How does a binder grip a surface where greasy side chains lie right beside acidic ones? Covering the first kind is usually favorable, while taking water away from the second has a cost unless polar partners replace it. That is the problem posed by this site on UPF0738 protein AZI98_06620, from Bacillaceae.

Target sequence: MKKRIKVLAVSKTEGKLLLETEHVHDAGNLAAKGQMLVDSDQFSFIYILDNGEDFFYIDLSSDIWPHLKEAKNEELPVYAKVGEKEILLTQFHEELEFLLENIKGNANYGEEMEKMVESVFY

The starting binder is a nanobody: EVQLVESGGGLVQPGRSLTLSCAASGFTIEYQVMGWYRQAPGKQRELVAAILGGDIYYADSVKGRFTISRDNAKNSIYLQMNSLRPEDTALYYCARLFGDFKSGAAVYWGQGTQVTVSS

Computed backbone of the complex, before any changes:
């Protein structure tokens, strides 16, 4: 994934979880696509953004997972601040829940990934 | 219902080429990690190639000989296999992955198409 976007800070404000990201060129055209992936090598979840030409990947590393669990439990919408734009990450909780269920008891993701997911989300 | 249907396998001589096709239904492939796995007799299933948008992965054993591609309009992926060798003999599976290219965390598999490289 060539265009990974690091999350620099997480805050809970105004009834939402806000992911503040590193600088990205052409952020004005980025759109959320309601799709998440697992990166088992780096212990992260990936949310896909698309600017019509390229995919950009928000890197939801394990250090922020407690914030994601909190937002799930409180049913908070999750936004990413990319440049000056706040983008609603559509289908975020549905996609995360699906991935968590897929990882549970699944040795294909590796034992460490499975244990980390269980310890934080379960 | 999610389905992955592979085709294009067969018996070929070493040095020849084949193109494998995989038609997906029940989901659109555009934002998914799609890939090709293979399983040789007595061996574990291994990831051969994977694609997501413009990002492509190849196993070292096939790099430079195999090319993965996709056609979003036909909801299909392809594997062009050039310079085939006897060690490429395997059952080839199309897969939808939910993980990174390396994890082998495919969730949906096709039935497979046999490729046999022999004189």
């Amino acid at each position: 994934m060539k265009k990974r976007i690091k999350v620099l800070a997480v805050s809970k404000t105004e009834g939402k979880l806000l992911l503040e990201t590193e600088h990205v060129h052409d952020a004005g055209n980025l759109a959320a696509k309601g799709q998440m992936l697992v990166d088992s090598d780096q212990f992260s979840f990936i949310y896909i953004l698309d600017n019509g030409e390229d995919f950009f990947y928000i890197d939801l590393s394990s250090d922020i997972w407690p914030h994601l669990k909190e937002a799930k439990n409180e049913e908070l919408p999750v936004y990413a601040k990319v440049g000056e734009k706040e983008i609603l990450l559509t289908q975020f909780h549905e996609e995360l829940e699906f991935l968590l269920e897929n990882i549970k008891g699944n040795a294909n993701y590796g034992e460490e990934m499975e244990k980390m997911v269980e310890s934080v989300f379960y | 219902e999610v389905q992955l249907v592979e085709s294009g396998g067969g018996l070929v001589q070493p040095g020849r080429s084949l193109t494998l096709s995989c038609a997906a239904s029940g989901f659109t492939i555009e934002y998914q990690v799609m890939g090709w796995y293979r399983q040789a007799p007595g061996k574990q299933r291994e990831l051969v190639a994977a694609i997501l948008g413009g990002d492509i992965y190849y196993a070292d054993s096939v790099k430079g000989r195999f090319t993965i591609s996709r056609d979003n309009a036909k909801n299909s992926i392809y594997l062009q296999m050039n310079s085939l060798r006897p060690e490429d003999t395997a059952l080839y599976y199309c897969a939808r992955l939910f993980g990174d290219f390396k994890s082998g965390a495919a969730v949906y598999w096709g039935q497979g198409t046999q490729v046999t490289v022999s004189s």

Numbering runs sequentially along each chain. The structures are computed, and every gain or loss in binding is a model's estimate, not a measurement.

At the start, the binder's CDR1 and CDR2 loops lie against target strands carrying L37, I48, F55 and Y57. CDR3 pairs with the backbone of target V38 and reaches helical target residues F98, L99 and Y109. Each trial changes the parent sequence, meaning the best binder so far.

Trial 1. Hypothetically, would L52→R with G53→Y, both in CDR2, make binding worse or better?

Result: Worse, by prediction. In the parent sequence, L52 rests against target F55 and Y57, and G53 grazes F55. The variant cannot be placed reliably, so its contacts are unknown. Either charge or bulk could disturb this aromatic patch.

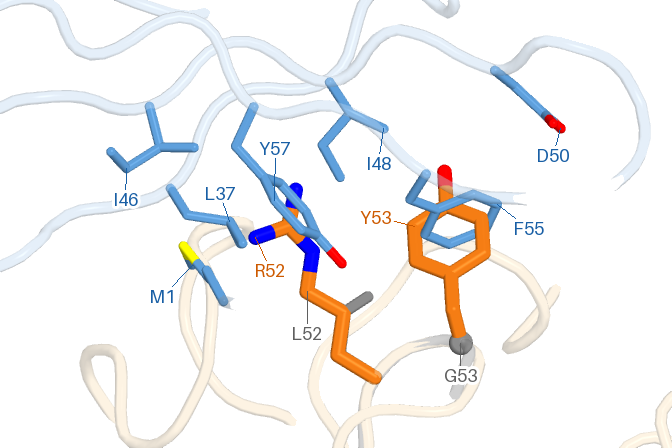
L52→R and G53→Y overlaid on the parent pose, with old side chains gray, new ones orange, and target residues including L37, F55 and Y57 blue. Each close-up shows one of several predicted models, with close polar atoms joined by dashes; the text goes by what most predictions agree on, which may be fewer bonds.

Trial 2. Is there any binding benefit from Y31→I in CDR1?

Result: None; it is a predicted liability. Binder Y31 nestles against target K33, Q35, I48, D50 and F55 and hydrogen-bonds to D50. No dependable pose emerges with isoleucine, which plausibly misses both the broad ring and the hydroxyl.

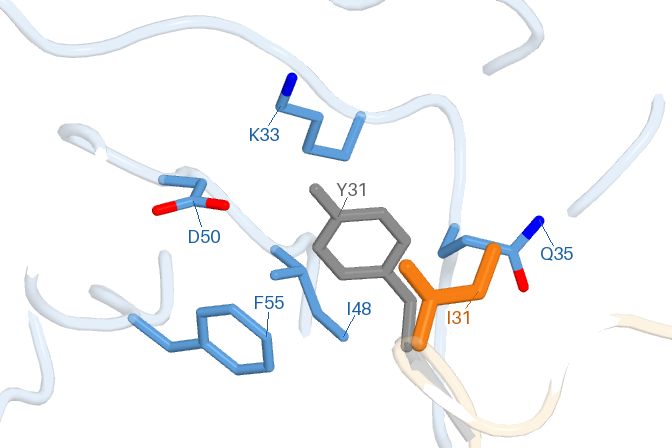
Y31→I overlaid on the parent pose, among target K33, Q35, I48, D50 and F55.

Trial 3. Would V33→I in CDR1 with D55→A in CDR2 bind any differently from the parent sequence?

Result: Yes, more weakly, as modelled. Binder V33 touches target L37, and binder D55 hydrogen-bonds to target Y57. Alanine cannot make that bond and isoleucine needs more room, but the variant's position is uncertain and neither change is tested alone.

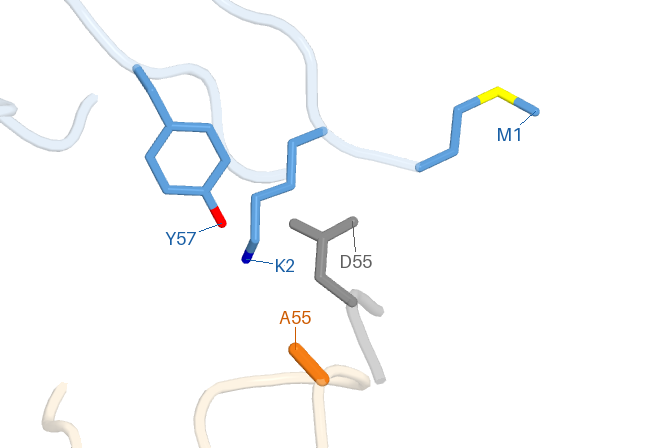
D55→A beside target M1, K2 and Y57.

Trial 4. I only have budget for predicted improvements. Does D55→L with V107→H, in CDR3, qualify?

Result: It doesn't; computed binding goes down. Leucine also gives up the hydrogen bond to target Y57, while binder V107 has no consistent contact to lose. The model settles on no clear arrangement, leaving the histidine's role open.

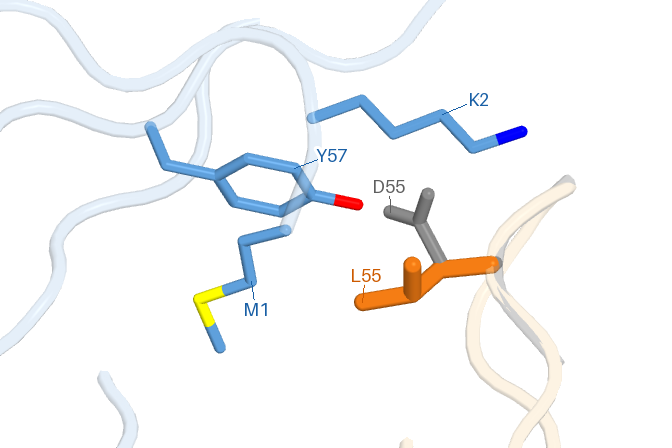
D55→L overlaid on the parent pose, near target M1, K2 and Y57.

Trial 5. Would D55→S alone make this a worse binder or a better one?

Result: Worse, the model predicts, with no trustworthy pose. Serine is polar, but shorter than aspartate and uncharged. The loss suggests that the carboxylate's reach or charge matters near target Y57, which also fits the alanine and leucine variants.

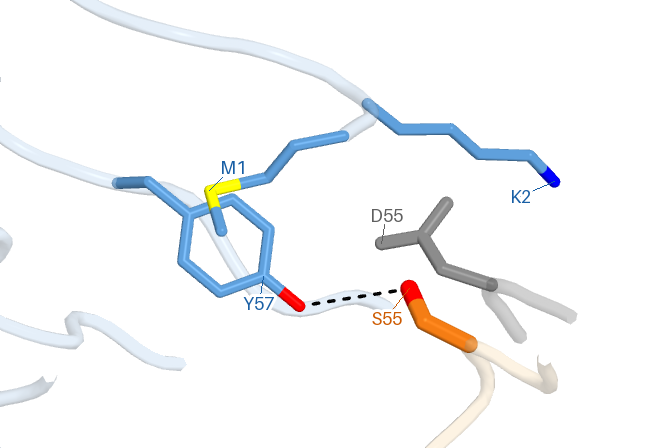
D55→S beside target M1, K2 and Y57.

Trial 6. Does binding gain anything from D100→N in CDR3?

Result: No, it is expected to suffer. Binder D100 pairs its backbone with target V38 and hydrogen-bonds to the backbone of target S40, but sits near the like charges of target D39 and D41. Asparagine removes that repulsion, yet the variant fails to dock convincingly. Neutralizing this position is apparently not enough.

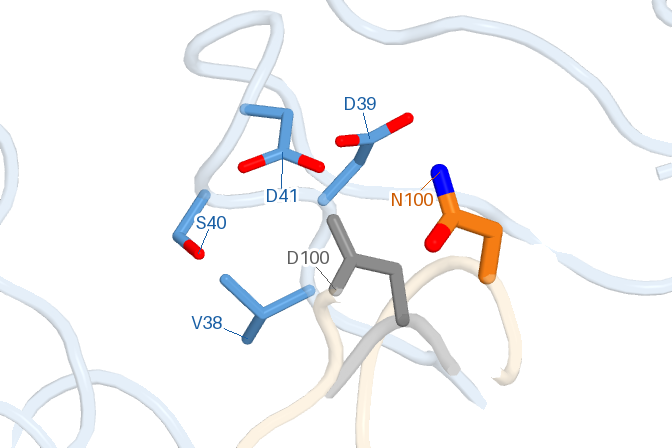
D100→N with target V38, D39, S40 and D41.

Trial 7. Would G104→F in CDR3 leave the nanobody binding any differently?

Result: Yes, more weakly in the prediction. Binder G104 just brushes target N108, and the phenylalanine variant has no reliable placement. The contacts explain little, though the loop may need glycine's flexibility.

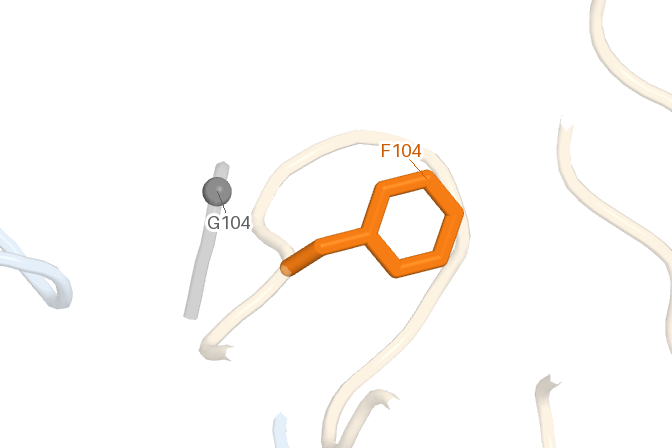
G104→F overlaid on the parent pose, with no target residue near enough to draw.

Trial 8. If I can only afford expected gains, does the binder's F98→L, in CDR3, qualify?

Result: It qualifies; predicted binding goes up, and the change is carried forward. The old phenylalanine leans on target F98 and L99. Leucine keeps both and adds target N102, while binder A105 gains contact with target N108. The backbone bond from position 98 to target V38 is not seen in this model. A smaller, still hydrophobic side chain may let the loop settle better against the helical surface.

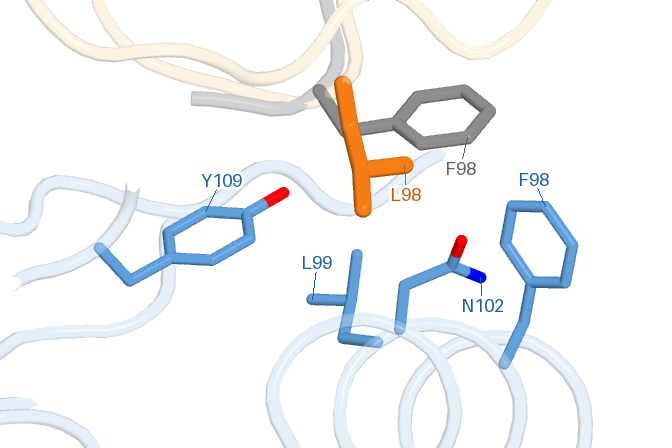
Binder F98→L against target F98, L99, N102 and Y109.

Trial 9. Hypothetically, is the binder worse or better with R96→K and K102→V, both in CDR3?

Result: Far worse, as computed. Binder R96 lightly touches target Q35 and F98, whereas lysine holds no lasting contact. Binder K102 forms a salt bridge with target D41, which valine merely rests against, and binder A105 loses target N108. Leaving an acid without its partner is a plausible cost, but the two changes are not separated.

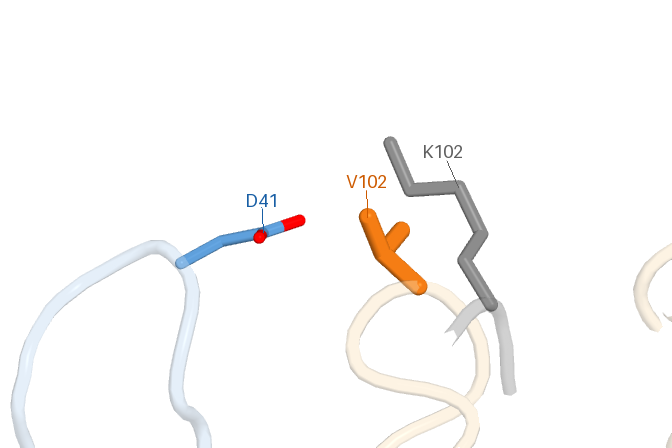
K102→V beside target D41.

Trial 10. Any binding benefit from D100→L with V107→L, both in CDR3?

Result: Yes, a large predicted benefit, and both join the parent sequence. Binder L100 keeps the backbone bond to target V38, sheds the repulsion from target D39 and D41, and fits against target M1, D39 and I46. Binder V107 only skims target N102, whereas L107 lies on target F98. Binder S103 also gains hydrogen bonds to target D39 and the S40 backbone. Added hydrophobic contact and relief of repulsion probably both help, though neither change can claim the gain alone.

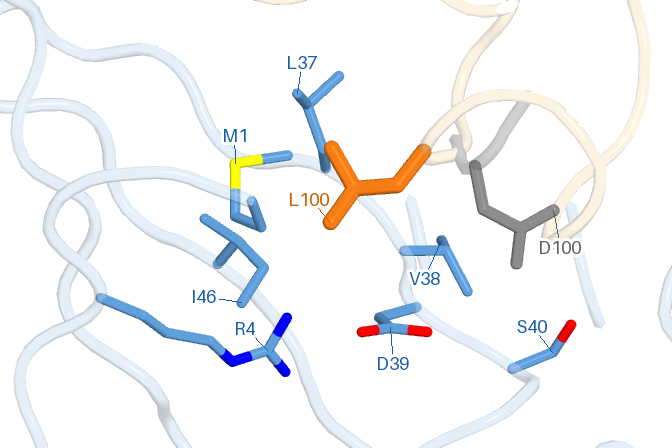
D100→L among target residues including M1, V38, D39 and I46.

Trial 11. Would L52→I in CDR2 with G99→A in CDR3 bind any differently from this new parent sequence?

Result: Yes, more weakly, the model suggests. Isoleucine keeps target F55 but loses Y57. Alanine presses on target V38, which glycine scarcely meets, and binder S103 loses its bonds to target D39 and S40. The added methyl may displace CDR3, or isoleucine's branching may fit less well.

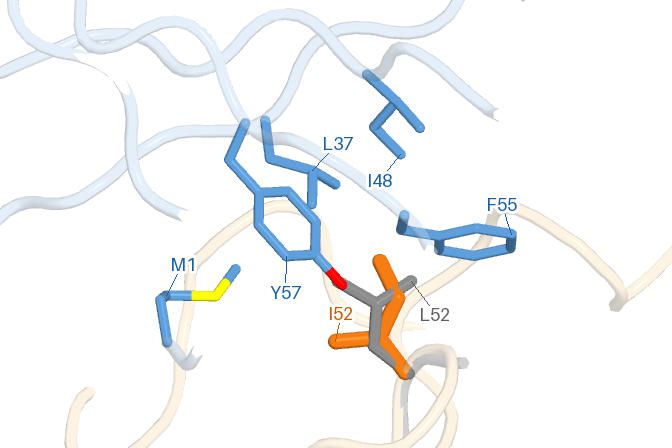
L52→I with target M1, L37, I48, F55 and Y57.

Trial 12. My budget covers only modelled improvements. Does L100→Q make the cut?

Result: It doesn't; predicted binding falls. Glutamine retains target M1 and the V38 backbone bond, and adds a hydrogen bond to target R4, but loses the packing against target D39 and I46. Binder Y31 also loses contact with target Q35, and binder S103 a hydrogen bond to target D41. Together with the asparagine result, this suggests that position 100 benefits from hydrophobic packing beyond simple neutrality.

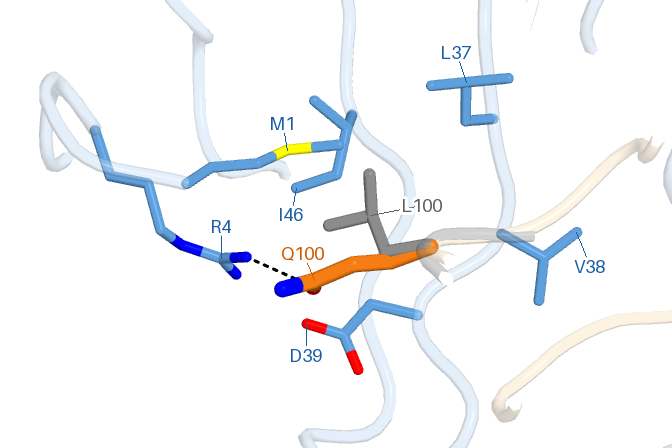
L100→Q among target residues including M1, R4, V38, D39 and I46.

Trial 13. Would L52→R with G104→L make binding worse or better?

Result: Far worse, by prediction. The changes replace the leucine lying on target F55 and Y57 and the glycine skimming target S40, N108 and Y109. No credible pose remains. Both positions feature in earlier losses, but their shares here are unknown.

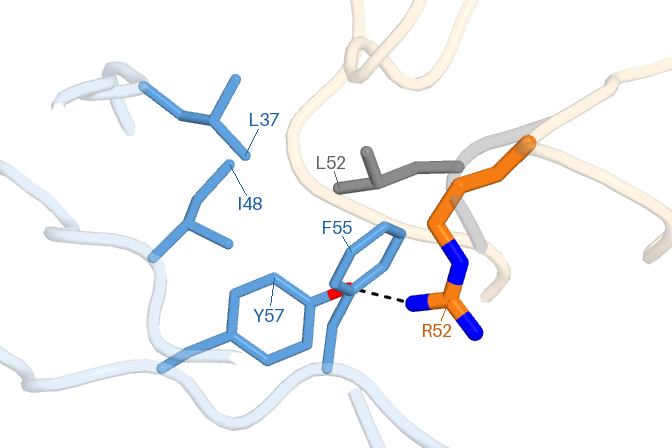
L52→R near target L37, I48, F55 and Y57.

Trial 14. Is there any benefit from G53→Y on its own?

Result: None; it is a large predicted liability. Where glycine hardly reaches target F55, tyrosine contacts target E53, D54 and F55 and hydrogen-bonds to the E53 backbone. Binder Y31 gains a hydrogen bond to target K33 too. These added contacts do not explain the loss; perhaps the CDR2 turn needs a backbone shape that favors glycine.

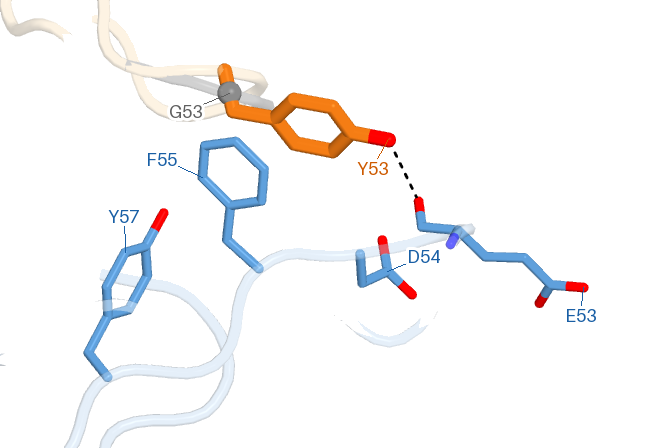
Binder G53→Y with target E53, D54, F55 and Y57.

Trial 15. Would Q32→L in CDR1 leave the nanobody binding any differently?

Result: No, essentially no differently in the model, and the parent sequence stays. A hydrogen bond to target Q35 gives way to packing against the same residue.

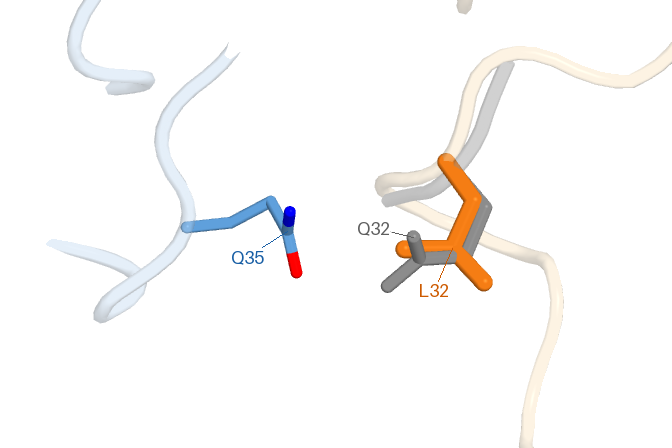
Q32→L beside target Q35.

Trial 16. With funds only for predicted gains, does Q32→S qualify?

Result: It doesn't; computed binding is flat. Serine loses the bond to target Q35 and makes no stable contact in its place. Since leucine is tolerated too, that bond appears to contribute little.

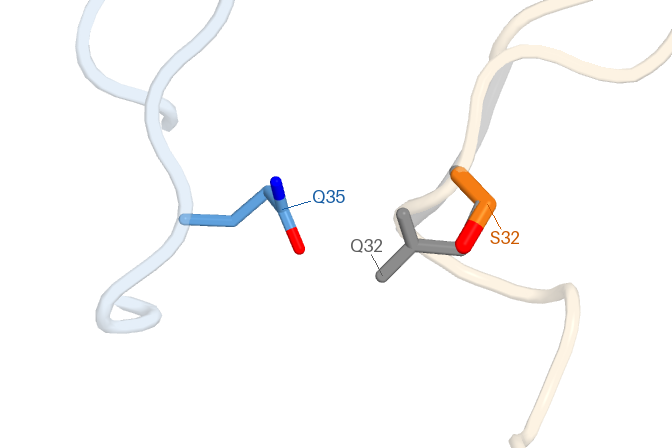
Q32→S beside target Q35.

Which design comes out best?

It carries F98→L, D100→L and V107→L. It is predicted to bind far better than the start, with a confidently modelled interface.

Final sequence: EVQLVESGGGLVQPGRSLTLSCAASGFTIEYQVMGWYRQAPGKQRELVAAILGGDIYYADSVKGRFTISRDNAKNSIYLQMNSLRPEDTALYYCARLLGLFKSGAALYWGQGTQVTVSS

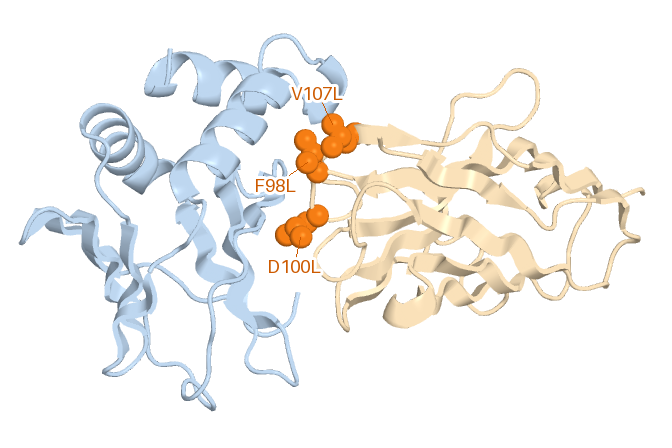
The final complex, with the target pale blue, the binder pale orange, and side chains that differ from the start as orange spheres.

What does this target want from a binder?

The predictions favor a CDR3 that combines backbone pairing with medium-sized hydrophobic side chains. In the final model, binder L98 and L100 both bond to the backbone of target V38. L98 covers target F98, L99 and N102, and L100 reaches target M1, D39 and I46. Binder L107 meets target F98, binder A105 meets target N108 and Y109, and binder S103 supplies hydrogen bonds to the acidic target loop from D39 to D41.

Along the strands, the predictions favor keeping the binder's aromatic Y31 by target I48 and D50, its L52 on target F55 and Y57, and its D55 bonded to target Y57. Binder position 32 is tolerant. They disfavor an acid or amide at binder position 100 and bulky replacements for binder G53 or G104. Arginine at 52 and the loss of binder K102 also look risky, although that evidence comes only from paired changes.